# Designing a minibinder against a zeta toxin domain protein

The starting design is a 66-residue minibinder with three helices, modelled against a bacterial zeta toxin domain-containing protein.

Target sequence: MEKNIFIIAGANGSGKTTFINVFNKNKGLAFVNADEIAKALSPSDLNKKRIEAGKIFLKNIYDYLSKSISFIIETTLSGKYIKKIIKESKDRGYNVIIIYIFTDNPSINFRRIKGRVLKGGHDIPKSDVVRRFERSRNLFWKEYKDMANEWFLFYNGEDDFEEIAYFKENYLTVLNEFLYKQFGGSI

Starting binder sequence: MAGVDISKLSPAGQREYRRKRRAVRRAVAAYRDRHGLEGLRPYAERTVRKYNLPDHELRFLLFLYQ

Predicted starting complex, target first:
Amino acid sequence: MEKNIFIIAGANGSGKTTFINVFNKNKGLAFVNADEIAKALSPSDLNKKRIEAGKIFLKNIYDYLSKSISFIIETTLSGKYIKKIIKESKDRGYNVIIIYIFTDNPSINFRRIKGRVLKGGHDIPKSDVVRRFERSRNLFWKEYKDMANEWFLFYNGEDDFEEIAYFKENYLTVLNEFLYKQFGGSI
Amino acid sequence: MAGVDISKLSPAGQREYRRKRRAVRRAVAAYRDRHGLEGLRPYAERTVRKYNLPDHELRFLLFLYQ
């Protein structure tokens, strides 16, 4: 049986949770939110509770790895800590799949984050949203996609998730050249 | 049906493509909600064909819902 780690990635407000709810409805996969890990590792944020939460999420990841079960990680990919997890997963024979979800406008992500705060979510300043949007995309494109066995690039605008491109079985397929090039891809 | 790059369609073509895609996804999601995975693949195949959508839309539906 193939062991999969699904890394559902994108800036905050990109639609990661919505995608996971649909994707995992009938799969029953275990789930870890890596945003808490990233917060715990931030040098500017030494909050004891956040550090403890990050350790728990890492412990859960390594527990799943030790049991050889497939699981989902939700993360912004705005930090570099996931690289270690990917390397260890591959060393254990996991197939690493990154599903990266983006919008072409950081303001769309900001609107979604504000809506989440009004429904009881945490507020994040607009400048931090824009900075994390850019870092997340850059790390995926320049570093993380090359570490994955497979990757998928999805656009989440106002309607539906749209599949832009994917890399699978060592072959790149581009389904929307305009958005692929806008994201930074070459034909 | 061969692949379609939606970005190469006219604005009207893009709207029509997205309209058909929404209808197909709504129908397949409703089927899965009522019946689970039983018969899902043949239903999705028929529905994608009914709306004349390309094969990669079927692959995406199965990737997402199955």
């Amino acid at each position: 049986m193939e062991k999969n780690i699904f890394i559902i990635a994108g800036a905050n407000g990109s639609g990661k949770t919505t995608f996971i709810n649909v994707f995992n409805k009938n799969k029953g996969l275990a789930f870890v939110n890596a945003d808490e890990i990233a917060k715990a590792l931030s040098p500017s944020d030494l909050n004891k509770k956040r550090i403890e939460a990050g350790k728990i999420f890492l412990k859960n990841i390594y527990d799943y790895l030790s049991k050889s079960i497939s699981f989902i990680i939700e993360t912004t990919l705005s930090g570099k800590y996931i690289k270690k997890i990917i390397k260890e997963s591959k060393d254990r024979g996991y197939n690493v799949i990154i599903i990266y979800i983006f919008t072409d406008n950081p303001s769309i992500n900001f609107r979604r984050i504000k809506g989440r705060v009004l429904k009881g979510g945490h507020d994040i300043p607009k400048s931090d949203v824009v900075r994390r949007f850019e870092r997340s995309r850059n790390l995926f494109w320049k570093e993380y996609k090359d570490m994955a066995n497979e990757w998928f690039l999805f656009y989440n605008g106002e309607d539906d998730f749209e599949e832009i491109a994917y890399f699978k079985e060592n072959y790149l397929t581009v389904l929307n050249e305009f958005l692929y090039k806008q994201f930074g891809g070459s034909i | 049906m061969a692949g379609v790059d939606i970005s190469k369609l006219s604005p009207a073509g893009q709207r029509e493509y997205r309209r058909k895609r929404r209808a197909v996804r709504r129908a397949v999601a409703a089927y899965r909600d009522r019946h689970g995975l039983e018969g899902l693949r043949p239903y999705a195949e028929r529905t994608v064909r009914k709306y004349n959508l390309p094969d990669h839309e079927l692959r995406f539906l199965l990737f997402l819902y199955q």

The binder's third helix lays Phe60, Phe63 and Leu64 against a hydrophobic patch formed by the target's Phe19, Val22, Phe23, Ile99, Phe152, Phe154 and Phe161. Its first helix presents arginines to the target's acidic stretch from Asp159 to Glu162 and runs on past target Lys25 and Asn26. Its N-terminal loop lies beside target residues Asn176 to Phe178.

All structures here are predicted, and every effect on binding is a judgement from the modelled interface, not a measurement. Each mutant is made from and compared with the template, the best design up to that point.

## 1. R18E/R59K

This mutant is predicted to bind far worse. In the binder's first helix, Arg18 forms a salt bridge with target Glu162, and glutamate turns that attraction into a meeting of like charges. In the third helix, Arg59 pairs with target Glu163 and rests against Tyr166. Lysine keeps the charge but holds neither contact, perhaps because it lacks arginine's reach and flat guanidinium group. Either change could account for the drop, and neither is kept.

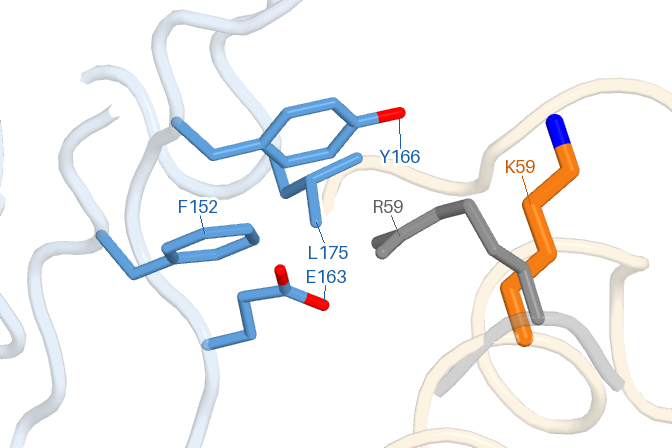
R59K beside target Glu163 and Tyr166, with the old side chain in gray, the new one in orange and target residues in blue. Each close-up shows one of several predicted models, with close polar atoms joined by dashes; the discussion ignores those that don't recur across predictions.

## 2. R25L/F60E

Predicted affinity is far lower, and the binder can no longer be placed reliably on the target. In the template, binder Arg25 lies against target Asp160 and hydrogen-bonds to the backbone of Phe161, which a leucine side chain cannot do. Binder Phe60 sits against target Phe154, Phe161 and Glu163, so glutamate would put a charge among aromatic rings and beside another acid. Both explanations are inferences from the template, which stays as it is.

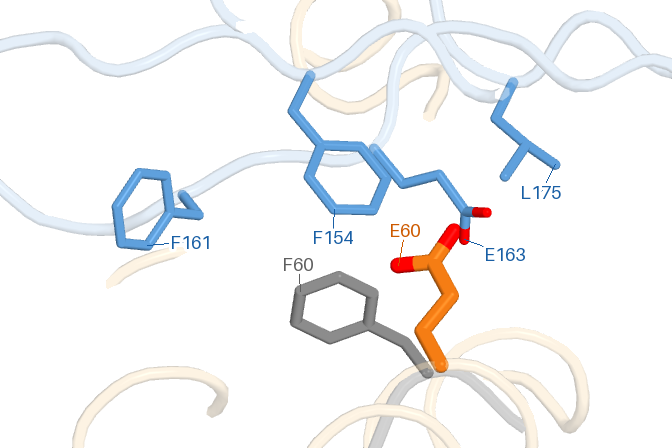
F60E, with the mutant laid onto the template's pose, near target Phe154, Phe161 and Glu163.

## 3. R18H/L64S

The pair is predicted to bind worse. Histidine at binder position 18 touches target Asp159 but gives up the salt bridge to Glu162, and binder Arg21 loses its bridge to that residue too. In the third helix, Leu64 covers target Phe19, Val22 and Phe23, whereas the small, polar serine reaches only Phe23. Weaker charge pairing and poorer hydrophobic coverage may both contribute, and the mutant is dropped.

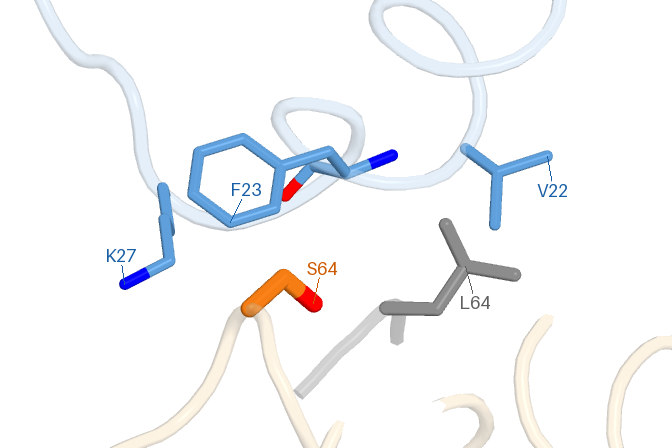
L64S, with the old binder laid onto the new pose, beside target Val22, Phe23 and Lys27.

## 4. R59I/Q66E

Here predicted affinity is lower, so the template stands. Isoleucine at binder position 59 is short and uncharged, and it retains neither the salt bridge to target Glu163 nor the contact with Tyr166. The binder's last residue only grazes target Lys27, whether it is glutamine or glutamate. The loss of Arg59 is the likelier cause, though it is not tested alone.

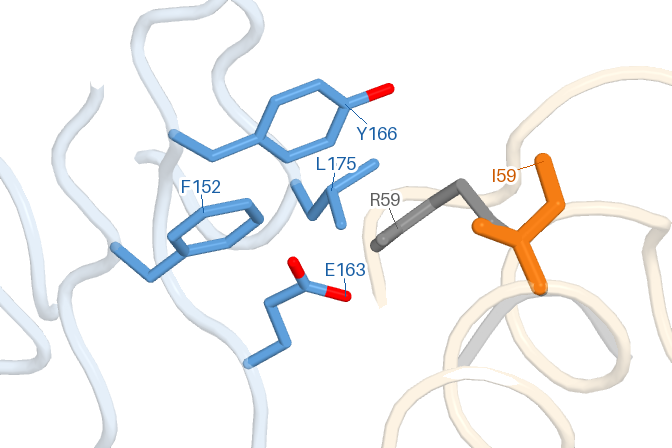
R59I with target Phe152, Glu163, Tyr166 and Leu175.

## 5. D5E/F63L

These changes give a binder that is predicted to bind worse, and they are discarded. In the binder's N-terminal loop, Glu5 makes the same contacts as Asp5, including a hydrogen bond to the backbone of target Glu177. Binder Phe63 spans target Phe23, Ile99, Phe152 and Phe154, and its backbone hydrogen-bonds to Lys27. Leucine keeps only Phe154, which suggests that a smaller aliphatic side chain cannot fill this pocket.

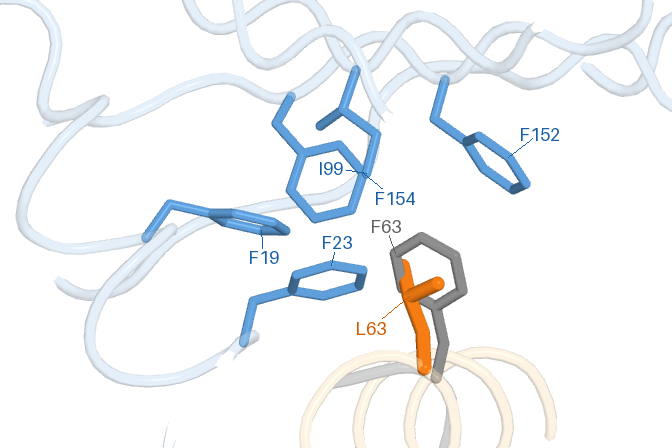
F63L among target Phe19, Phe23, Ile99, Phe152 and Phe154.

## 6. F60M

Predicted affinity is essentially unchanged. Methionine at binder position 60 still lies against target Phe154 and Glu163, although it loses Phe161. Nearby, binder Arg21 gains a salt bridge to target Asp160 while Arg25 loses its packing against that residue. A flexible hydrophobic side chain appears able to stand in for the ring, but with no gain the template keeps Phe60.

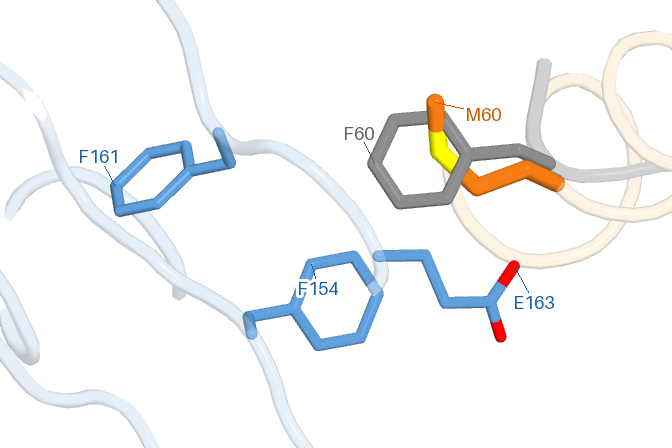
F60M beside target Phe154, Phe161 and Glu163.

## 7. R49E/L64M

The mutant is predicted to bind better and becomes the template. Binder Met64 covers target Phe19, Val22 and Phe23 as leucine does, and its backbone adds a hydrogen bond to Lys27. The longer, unbranched side chain may let the end of the helix settle more comfortably. Position 49, in the binder's second helix, has no lasting contact with the target as either arginine or glutamate. Met64 offers the more visible explanation, but an indirect effect of the charge reversal cannot be excluded.

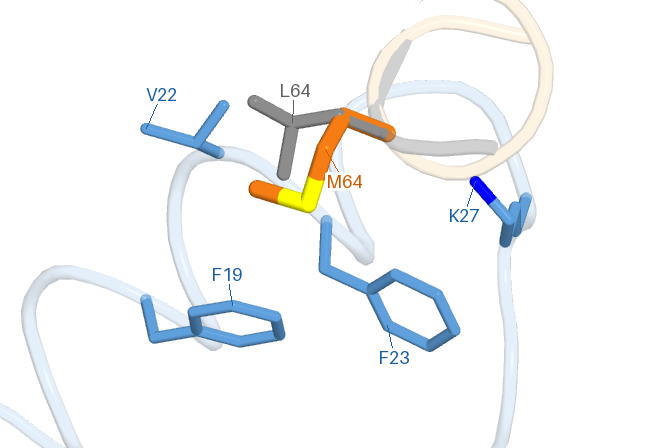
L64M with target Phe19, Val22, Phe23 and Lys27.

## 8. I6V/R59E

Predicted affinity falls, and neither change is adopted. Binder position 6 only brushes the target, before and after being shortened to valine. Glutamate at binder position 59 loses the contacts with target Glu163 and Tyr166, and binder Phe63 also slips off target Phe154. Lysine, isoleucine and glutamate all fail to hold Arg59's partners, which points to a need for arginine's shape as well as its charge.

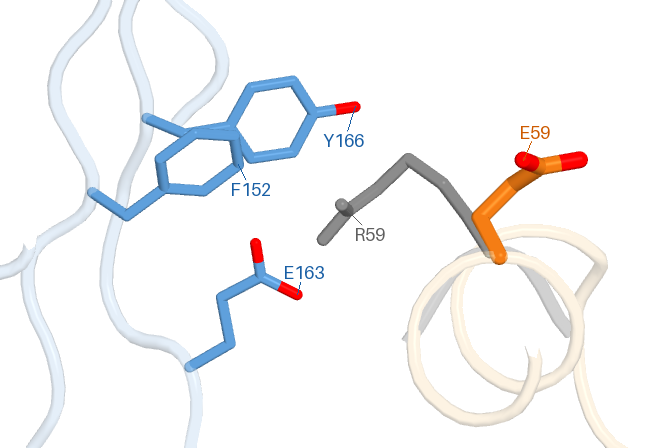
R59E near target Phe152, Glu163 and Tyr166.

## 9. D5N/F63Y

This combination is predicted to bind worse and is set aside. Binder Asn5 removes a like-charge pairing with target Glu177 and hydrogen-bonds to it, while the neighbouring loop residues gain hydrogen bonds to the target's backbone. Binder Tyr63, however, keeps its contacts with target Phe23 and Lys27 but loses Ile99, Phe152 and Phe154. The added hydroxyl probably fits poorly in the nonpolar pocket, outweighing any benefit in the loop.

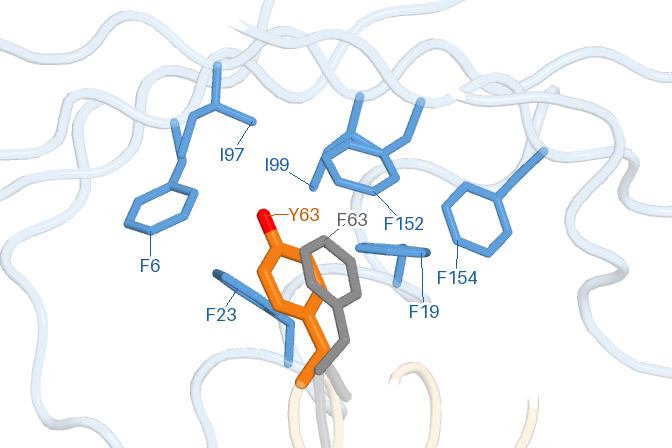
F63Y among target residues including Phe19, Phe23, Ile99, Phe152 and Phe154.

## 10. S7Q

With this single change, predicted affinity is lower. Binder Ser7 nestles against target Phe178 and hydrogen-bonds to its backbone. Glutamine loses both interactions and makes only a glancing contact with target Asn176. A short polar side chain seems to suit the close approach to the target's main chain, and serine stays.

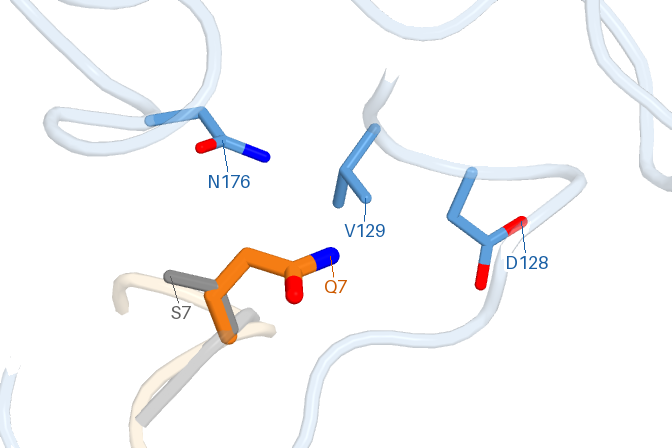
S7Q, with the old binder laid onto the new pose, shown with target Asp128, Val129 and Asn176.

## 11. I6V/R32Q

The mutant is predicted to bind about as well as the template, which is retained. Binder Val6 again lies at the fringe of the interface. In the binder's first helix, Arg32 hydrogen-bonds to target Asn26 but also lies against the like-charged Lys25. Glutamine keeps the hydrogen bond and removes both the repulsion and the packing with Lys25, effects that may cancel.

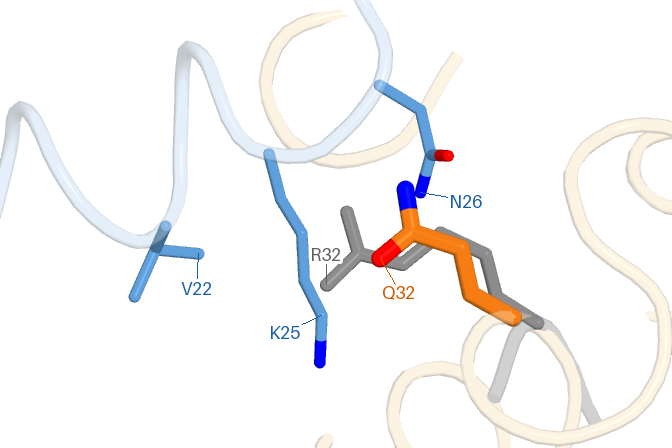
R32Q beside target Val22, Lys25 and Asn26.

## 12. R32D

Predicted affinity rises, making this mutant the new template. Binder Asp32 preserves the hydrogen bond to target Asn26 and forms a salt bridge with Lys25, a role that binder Asp33 gives up. The backbone of binder Tyr65 also gains a hydrogen bond to Asn26. The gain belongs to this one change, and the comparison with glutamine suggests that complementing Lys25 matters more than simply removing the repulsion.

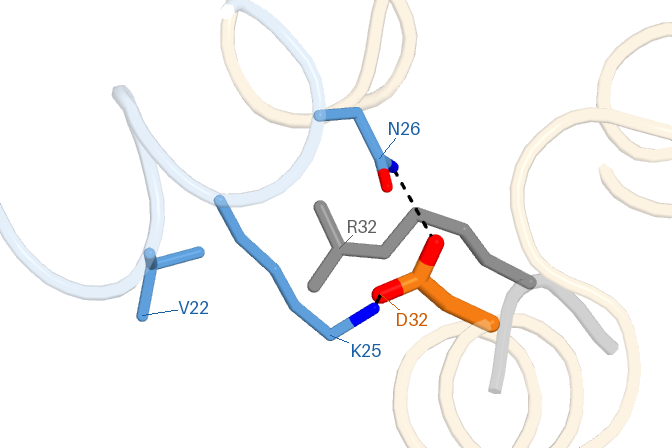
R32D with target Val22, Lys25 and Asn26.

## 13. G3L/H56N

The pair is predicted to bind better, and both changes enter the template. Binder Gly3 has no stable contact with the target, whereas leucine reaches target Leu175. In the third helix, binder His56 rests against that same leucine, and the smaller asparagine largely withdraws from it. Binder Ile6 and Ser7 also gain hydrogen bonds to the backbone of target Leu175 and Glu177. Leu3 may anchor the loop while Asn56 makes room, but their contributions cannot be separated.

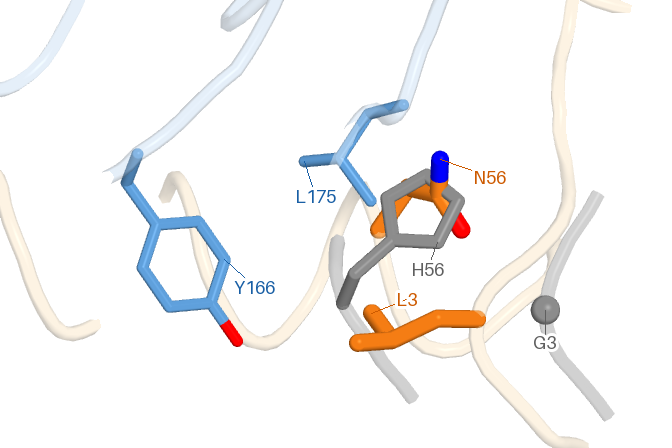
G3L and H56N near target Tyr166 and Leu175.

## 14. R25Y/F60E

This mutant is predicted to bind far worse, with no dependable binding position, and is rejected. In the template, binder Arg25 forms a salt bridge with target Asp160 and a hydrogen bond to the backbone of Phe161. Tyrosine cannot supply that charge, and binder Glu60 would again face target Phe154 and Phe161. Since methionine is tolerated at position 60, the acid is a plausible culprit, but both F60E mutants also lack Arg25.

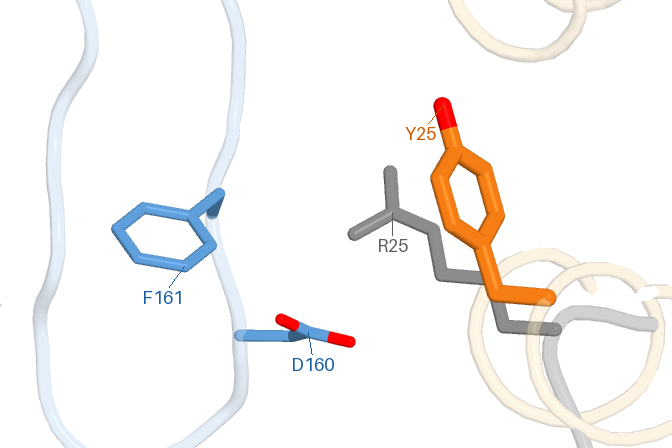
R25Y, with the mutant laid onto the template's pose, beside target Asp160 and Phe161.

## 15. K8N/D32E

Predicted affinity is lower, and the template is left alone. Asparagine at binder position 8 loses the salt bridge that lysine makes with target Glu177. Binder Glu32 reproduces aspartate's contacts with target Lys25 and Asn26, so the loss of Lys8 is the more evident cause. The longer acid may still shift the binder, since its Arg18 also loses target Glu162 and its Phe63 loses the hydrogen bond to Lys27.

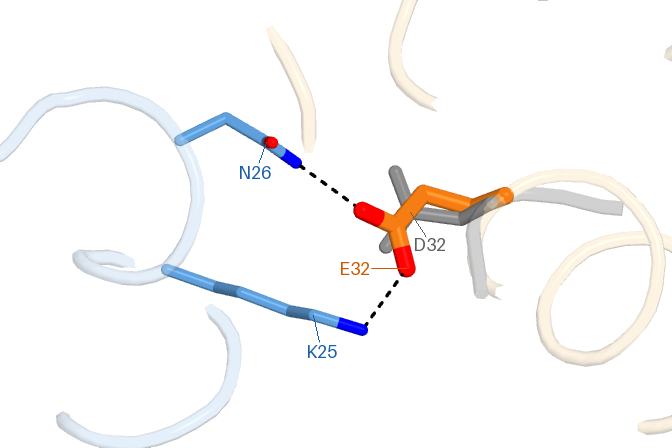
D32E next to target Lys25 and Asn26.

## 16. D33E

There is no appreciable change in predicted affinity. With binder Asp32 paired to target Lys25, the neighbouring Asp33 only skims that lysine, and glutamate makes no persistent contact. The position appears to contribute little in this template, so aspartate remains.

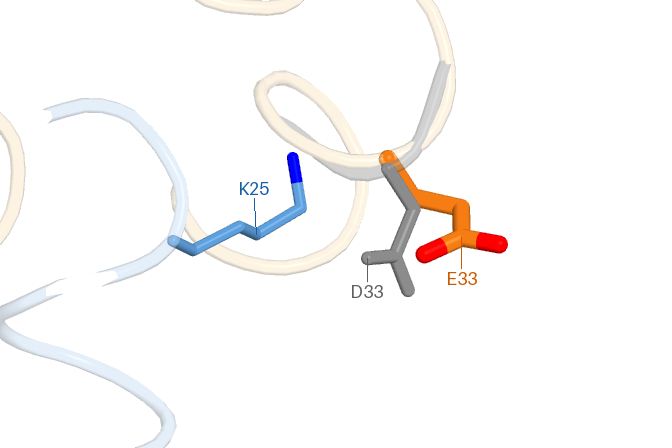
D33E near target Lys25.

## The best design and what the target wants

The best design comes from mutant 13 and carries G3L/R32D/R49E/H56N/L64M. It is predicted to bind far better than the starting design, with a confidently modelled interface.

Final binder sequence: MALVDISKLSPAGQREYRRKRRAVRRAVAAYDDRHGLEGLRPYAERTVEKYNLPDNELRFLLFMYQ

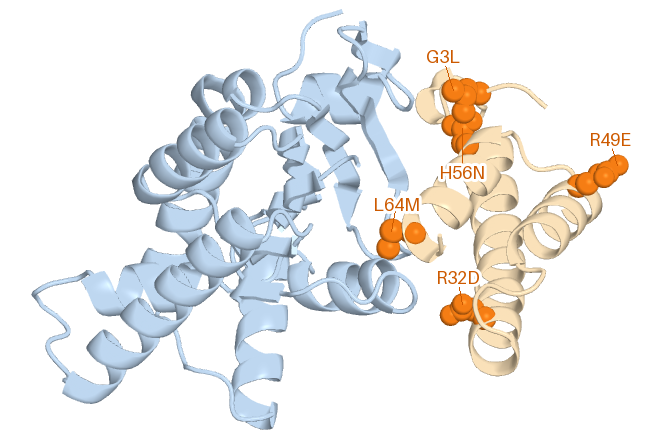
The whole final complex, with the target in pale blue, the binder in pale orange and side chains that differ from the start as orange spheres.

The predictions favor a hydrophobic third helix against the target's aromatic patch, with phenylalanine at binder position 63, phenylalanine or methionine at 60, and methionine at 64. Around that core they favor complementary charges: binder Arg18, Arg21, Arg22 and Arg25 along target Asp159 to Glu162, Arg59 at target Glu163 and Tyr166, and Asp32 at target Lys25. In the binder's N-terminal loop, the preferred arrangement has Leu3 against target Leu175, accompanied by Asn56 in the third helix, a small Ser7 at target Phe178, and Lys8 paired with target Glu177.

The predictions disfavor acids facing the target's acidic stretch, charged or small polar residues on its hydrophobic patch, leucine or tyrosine at binder position 63, glutamine at 7, and the replacements tried for Arg59. Most of these preferences come from paired changes, so the clearest evidence for individual positions is for Asp32, Ser7 and the tolerance of methionine at 60.